Scientist: The target is an Fe2OG dioxygenase domain-containing protein from Nostoc sphaeroides, possibly just one domain of it, and the binder is a nanobody.

Target sequence: MELGFVKKRIEKFVDIKFNSVLANLYRDGSDSNGWHSDNEKELGENPIIASLSLGASRKFKLRNNRNGENIDLILENGSLLIMAGSTQTYWKHTVPKTRQNVSPRINLTYRVVNNLNP

Starting nanobody: EVQLVESGGGLVQAGGSLGLSCSASGLSYFSPLQGWYRQAPGKQREFVARILDNSYTIYADTVKGRFTISRDNAKNTVYLQMNSLKPEDTAVYYCSSALIINEEYWGQGTLVTVSS

Predicted complex (target, then binder):
Amino acid sequence: MELGFVKKRIEKFVDIKFNSVLANLYRDGSDSNGWHSDNEKELGENPIIASLSLGASRKFKLRNNRNGENIDLILENGSLLIMAGSTQTYWKHTVPKTRQNVSPRINLTYRVVNNLNP
Amino acid sequence: EVQLVESGGGLVQAGGSLGLSCSASGLSYFSPLQGWYRQAPGKQREFVARILDNSYTIYADTVKGRFTISRDNAKNTVYLQMNSLKPEDTAVYYCSSALIINEEYWGQGTLVTVSS
Repeated sequence: MELGFVKKRIEKFVDIKFNSVLANLYRDGSDSNGWHSDNEKELGENPIIASLSLGASRKFKLRNNRNGENIDLILENGSLLIMAGSTQTYWKHTVPKTRQNVSPRINLTYRVVNNLNP
Repeated sequence: EVQLVESGGGLVQAGGSLGLSCSASGLSYFSPLQGWYRQAPGKQREFVARILDNSYTIYADTVKGRFTISRDNAKNTVYLQMNSLKPEDTAVYYCSSALIINEEYWGQGTLVTVSS
């Protein structure tokens, strides 16, 4: 699967052109991403985040900052997660460590970074 | 548990207008990818409109300029305003919600009938 084709399909689906991609490698179960929100200033208010998972499946958890609601997902090879609206304001997310023997995973996070303007 | 409930369907004359709504429960202050699809008798379900937020909306070519999708985040409700309705708009309309593409939650549907 050609990554340029995938990016174009994502952009057509959401009608947004992404100008940034962040790649994260999870070599095994000990690699993780702690609880956080994608709320950096340069992303603006209500950022649209497209996250493409490649390789091994990993848990992905969201937790509501105000009421503690939880959403548990498994991000499998080829899955495309879309986060939009006020998600980064009211929810944190994580890819927890696992003791299971898992193969590597790459995550591609497509974003619009606004620091290109004055 | 996410539950989607559509309302607003009914019978309307060609050229008329109808507003649909889709209320979601189980997701507080959460803005998943949401949309409307429709299925006419004997046809496959087809895309109508999609919303990420009120600034990012997408429409099928057959409804552009006639239909408007919007969302009220405080009510956790998505709307579809349908104007200039045609008999070919007759279908069961389904609202959808997804965090992961192709893993959608679906409502039960609401029937819209447009008479000539």

Where does the nanobody sit?

Colleague: On a largely hydrophobic patch. The target contributes helical F13 and V14, loop residues such as I16, I48 and A84, and strand residues including I71, L73 and L80 to I82. Binder L99 and I101 in CDR3 pair with that last stretch through backbone hydrogen bonds. Numbering is sequential along each chain, with no antibody scheme. Every structure and outcome here is computed by a prediction model, not measured.

Scientist: What happens with Y56E, in CDR2?

Colleague: Computed binding goes down. The tyrosine lies against target I16 and I48, whereas the variant has no reliable placement. Glutamate is smaller and charged, so it probably makes a poor cover for two isoleucines.

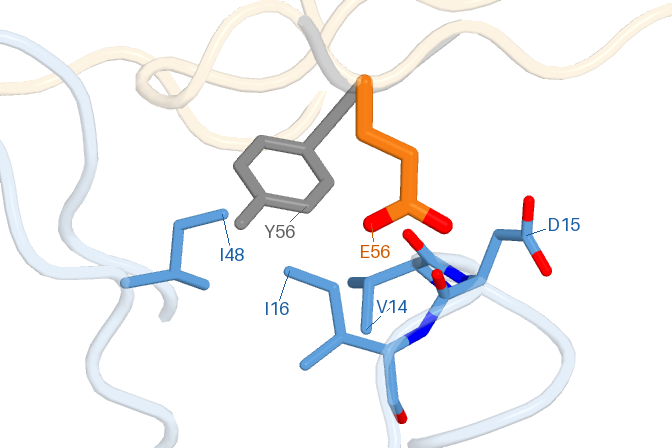
Y56E laid onto the earlier pose near target I16 and I48, with the old side chain gray, the new one orange and target residues blue. These views use one predicted model apiece and draw its polar contacts as dashes; a bond that most other predictions lack is treated as absent in the text.

Scientist: And S28R, R50T and I100F together?

Colleague: That ranks lower. Binder S28 in CDR1 hydrogen-bonds to target N64, N67 and E69, R50 in CDR2 rests on F13, and I100 fits against L73, L75 and L81. The model cannot place the variant with confidence. The larger side chains may crowd their sites, or threonine may fall short of F13, but we cannot separate those effects.

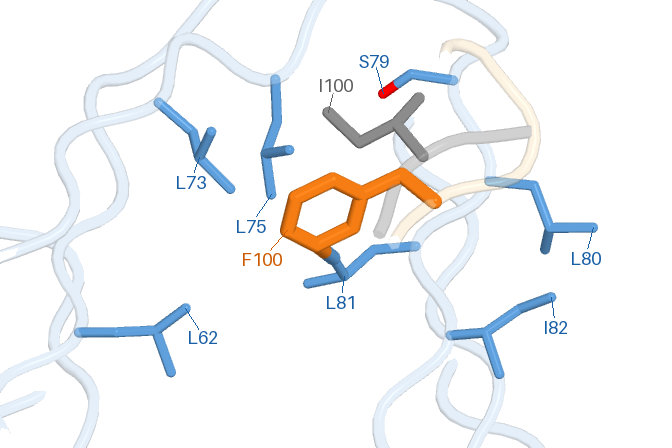
I100F beside target L73, L75 and L81.

Scientist: How about F30W, L52K and L99F?

Colleague: They are predicted to diminish binding. All three original residues make nonpolar contacts: F30 with target I71, T87 and W91, L52 with V14, I48 and A84, and L99 with I71. The new pose is uncertain, and either added bulk or a charge in a greasy spot could be responsible.

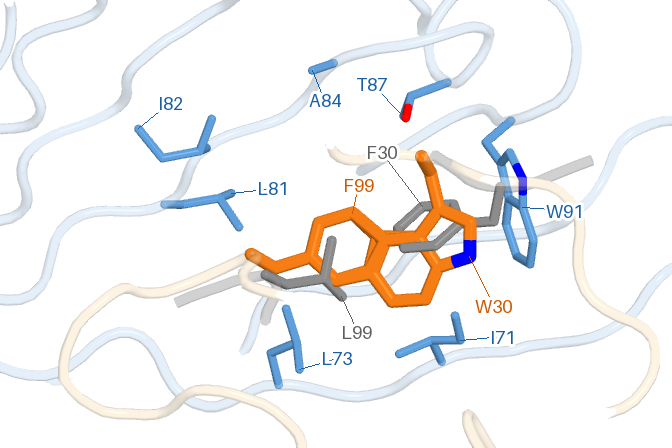
L99F and F30W with target I71, L81, I82 and W91.

Scientist: Suppose we take S31Y, L33W and I100Y.

Colleague: That variant is less likely to bind, by the model. In CDR1, S31 sits against target G85 and L33 against F13, while I100 meets the target's leucines. Three large rings may be too much to accommodate, though no dependable pose confirms it.

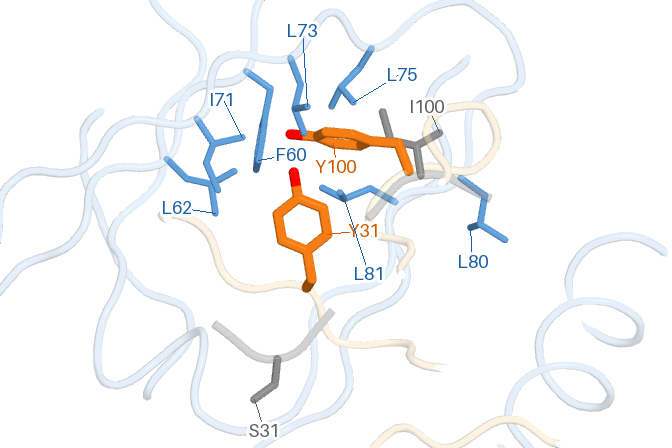
I100Y and S31Y laid onto the earlier pose, with target L73, L75 and L81.

Scientist: What about Y29F with F30S?

Colleague: Computed binding drops. Y29, which leans on target Y90, loses its hydroxyl, and position 30 loses the ring that meets I71, T87 and W91. The variant finds no settled position, and either loss might matter.

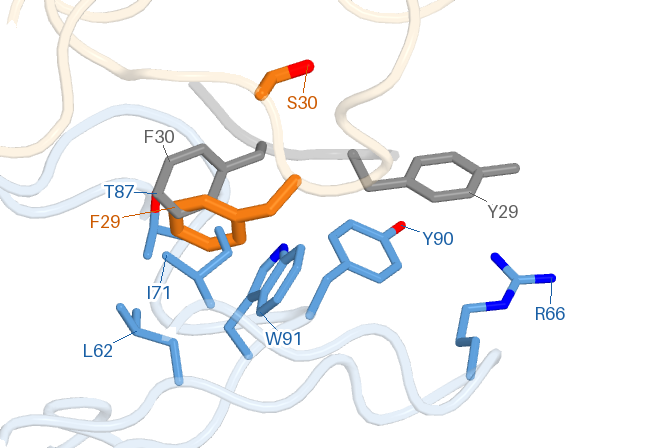
Y29F and F30S laid onto the earlier pose near target I71, T87, Y90 and W91.

Scientist: Then G26N, S28E and L99P?

Colleague: The combination ranks lower, with no trustworthy pose. Binder G26 only grazes target E69, but S28 hydrogen-bonds to it, and a glutamate there could repel it. Proline also lacks the amide hydrogen that L99 can offer in backbone pairing with target I82.

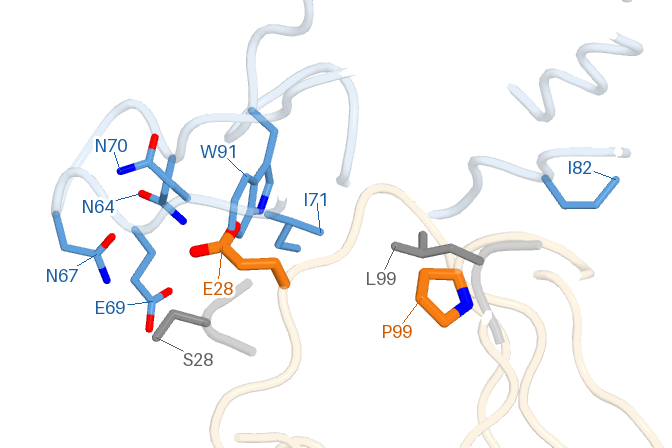
S28E and L99P laid onto the earlier pose near target N67, E69 and I82.

Scientist: What do Y29Q and L52N do?

Colleague: Together they are predicted to diminish binding. Polar amides replace the ring against target Y90 and the leucine against V14, I48 and A84. The model is unsure where this variant sits, so lost hydrophobic contact is only an inference.

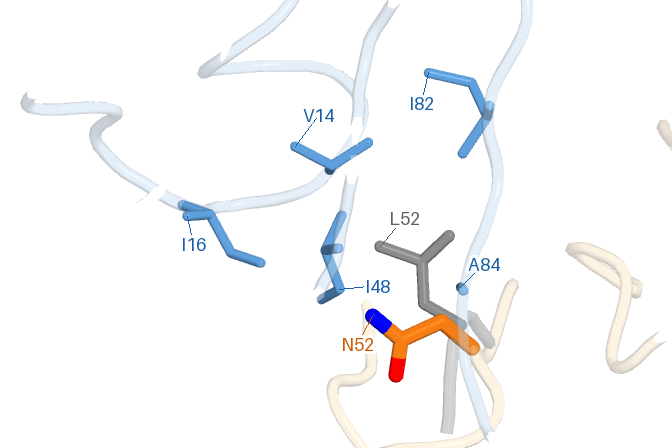
L52N laid onto the earlier pose among target V14, I48 and A84.

Scientist: And G26L, L52D and L99F?

Colleague: Computed binding falls, again without a clear pose. Position 26 gains bulk near target E69, as does 99 by I71, and aspartate brings a charge toward V14 and I48. Every polar replacement of L52 so far belongs to a lower-ranking variant, though always alongside other substitutions.

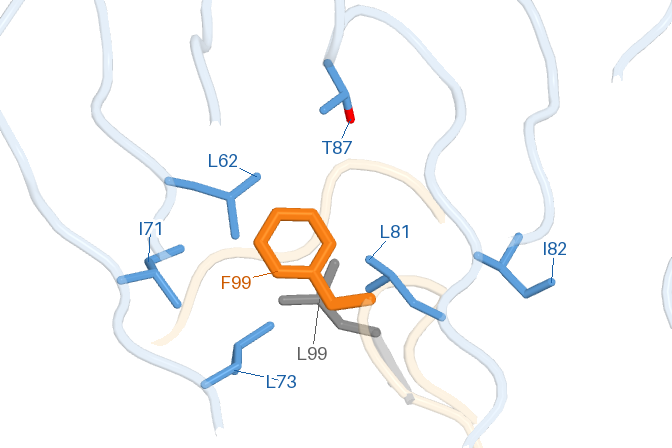
L99F near target I71, L73, L81 and I82.

Scientist: How does R50L with T57I fare?

Colleague: It is less likely to bind, by the model, so the starting sequence remains the working design. T57 in CDR2 merely brushes target D15, while R50 lies on F13. Arginine can stack against an aromatic ring, which leucine may not replace, but the variant's placement is too uncertain to tell.

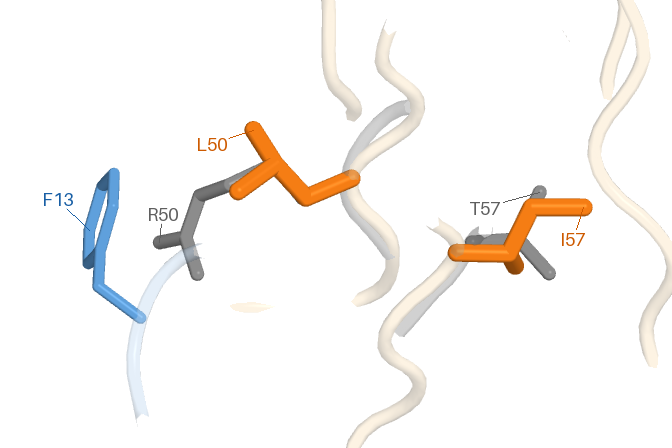
R50L and T57I laid onto the earlier pose, with target F13.

Scientist: What about S28T, S31L and L52I?

Colleague: Computed binding goes up sharply, and all three enter the working design. T28 keeps a hydrogen bond to target E69, though those to N64 and N67 go. L31 has no lasting contact, where serine touched G85. I52 stays on V14 and I48 but leaves A84. Meanwhile, unchanged binder D53 gains hydrogen bonds to target G85 and S86. The substituted residues themselves touch less, so the gain may come from the loops settling differently, and no single substitution can take the credit.

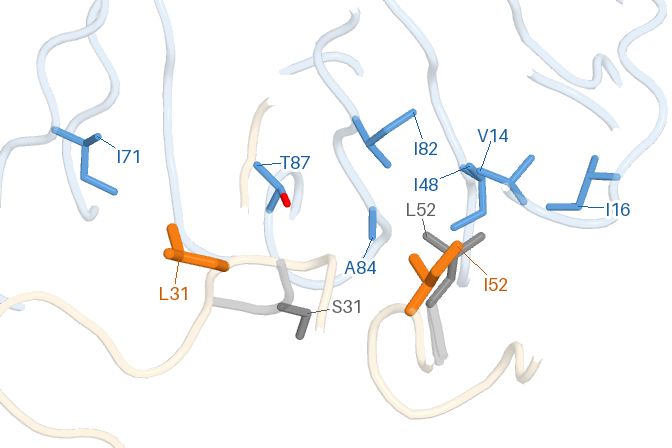
L52I and S31L with target V14, I48, A84 and T87.

Scientist: And A98V alone, in CDR3?

Colleague: It ranks far lower. A98 has no persistent contact with the target, and the valine variant cannot be placed reliably, so contacts don't explain this. Perhaps a branched side chain disturbs the neighboring stretch, binder L99 to I101, that pairs with the target.

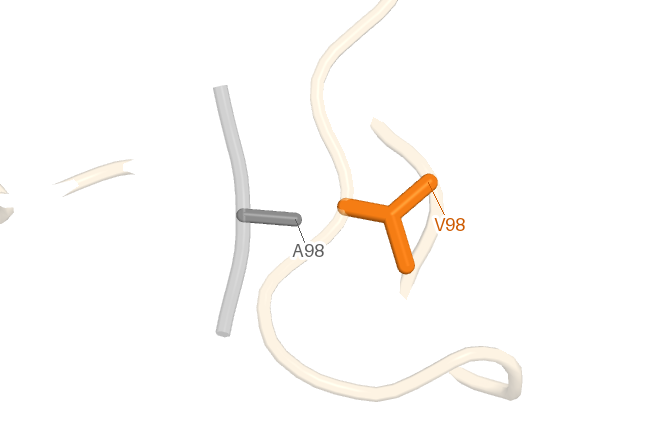
A98V, with no target residue close enough to draw.

Scientist: What happens with F30E and Y56H?

Colleague: The pair is predicted to boost binding and is carried forward. In the working design, F30 now only skims target S86 and W91, and E30 just skims S86. H56 keeps target I48 but gives up the tyrosine's contact with I16 and its hydrogen bond to the N46 backbone. Binder D53 also loses its bonds to S86. However, binder Y29 now packs against target L62 and T87 and hydrogen-bonds to T87. Possibly removing the neighboring ring lets Y29 settle there, although the two substitutions are not separated.

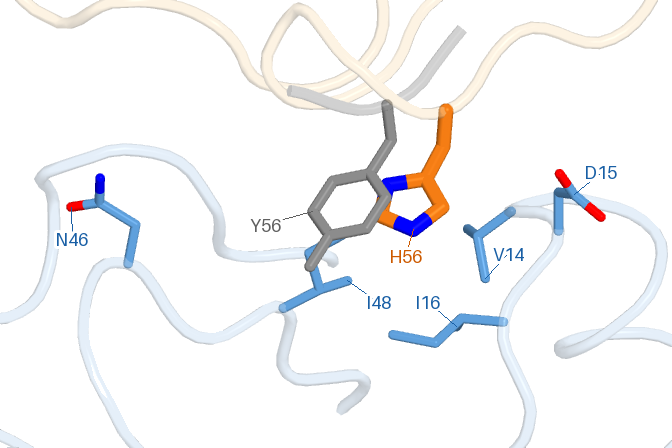
Y56H near target I16, N46 and I48.

Scientist: How about H56R, I58W and L99E?

Colleague: That variant is far less likely to bind, by the model, and has no convincing pose. H56 rests on target I48, I58 in CDR2 on V14 and D15, and L99 now on L73 and L81, beside its backbone bond to I82. A carboxylate against those leucines looks costly, but the long arginine and bulky tryptophan could also contribute.

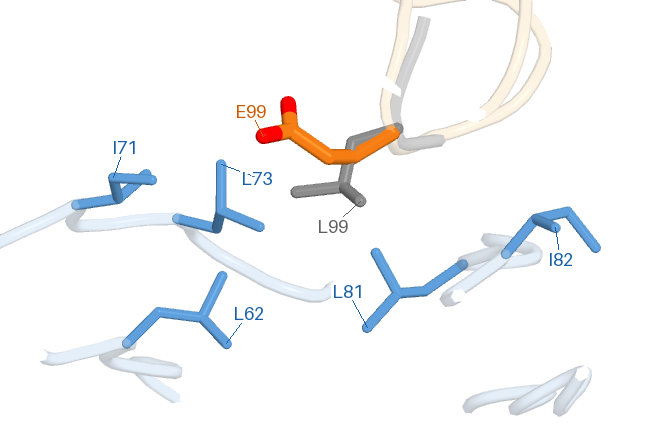
L99E beside target L73, L81 and I82.

Scientist: And P32I, L33R and I58E?

Colleague: Computed binding goes down steeply, and the pose becomes unreliable. P32 in CDR1 sits against target I82, M83 and A84, and L33 against F13 and I82. Replacing proline may loosen the loop, arginine brings charge to a hydrophobic surface, and glutamate at 58 could repel target D15.

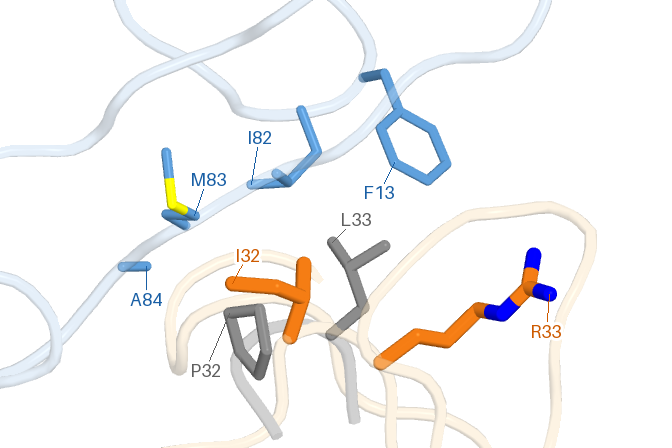
P32I and L33R with target F13, I82, M83 and A84.

Scientist: What if we take E30F, L31P and Q34M, all in CDR1?

Colleague: They rank lower. Where E30 hardly reached the target, the restored F30 packs against L62, I71, M83, T87 and W91. P31 only grazes target A84 and T87, and position 34 makes no steady contact either way. But binder L27 loses target I71, T28 its hydrogen bond to E69, and P32 its contact with I82. One well-packed ring may not repay a rearranged loop, though the new proline could equally be the cause.

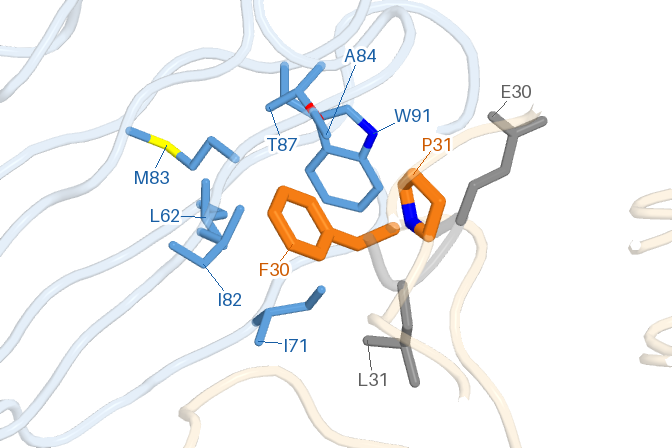
E30F and L31P with target L62, I71, M83, T87 and W91.

Scientist: And N54P, in CDR2?

Colleague: It is more likely to bind, by the model, and joins the working design. Neither asparagine nor proline keeps a contact with the target, and binder I100 even loses target L73, so the contacts don't account for the gain. Proline may hold the CDR2 turn in a suitable shape.

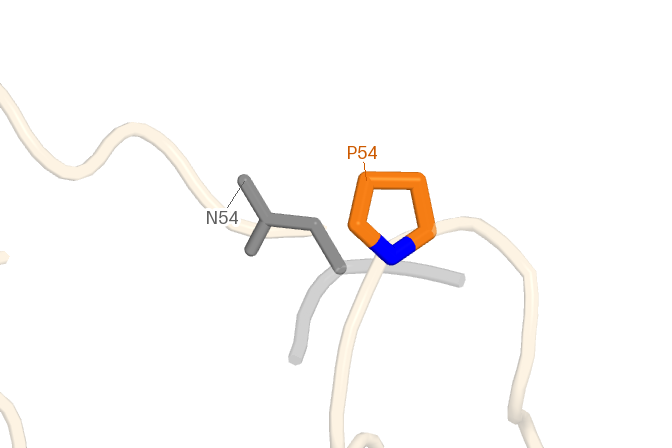
N54P, with no target residue near enough to show.

Scientist: Which design comes out best overall?

Colleague: The one from that round, carrying S28T, F30E, S31L, L52I, N54P and Y56H. It ranks far higher than the start, and its predicted interface is confident.

Final nanobody: EVQLVESGGGLVQAGGSLGLSCSASGLTYELPLQGWYRQAPGKQREFVARIIDPSHTIYADTVKGRFTISRDNAKNTVYLQMNSLKPEDTAVYYCSSALIINEEYWGQGTLVTVSS

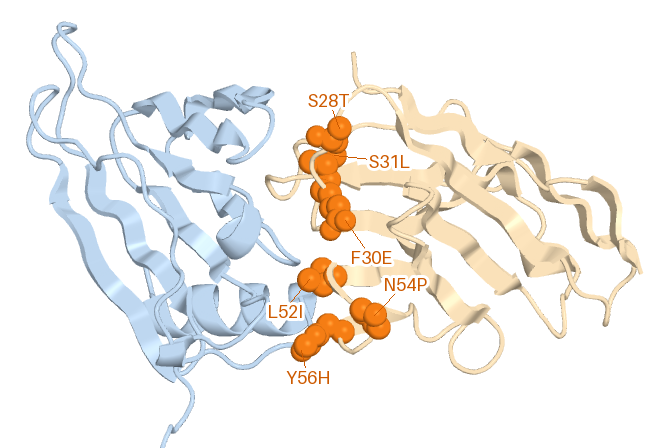
The whole final complex, with the target pale blue, the binder pale orange and side chains that differ from the start as orange spheres.

Scientist: So what does this target want from a binder?

Colleague: The predictions favor a CDR3 that pairs its backbone with target L80 and I82, with aliphatic L99, I100 and I101 covering target L73, L75, L81 and F13, and a small alanine at 98. In CDR1, they favor a small hydroxyl side chain at 28 for target E69, tyrosine at 29 against L62, I71, T87 and W91, and nonpolar L27, P32 and L33 over I71, I82 to A84 and F13. In CDR2, R50 meets target F13, isoleucines at 52 and 58 cover V14, a ring at 56 meets I48, and proline suits 54.

They disfavor glutamate at 56 and valine at 98. Less certainly, since those substitutions come in groups, they argue against polar or charged residues at 33, 52, 58 and 99, and large rings at 99 and 100. Position 30 tolerates a charge, and more contact there need not mean better predicted binding.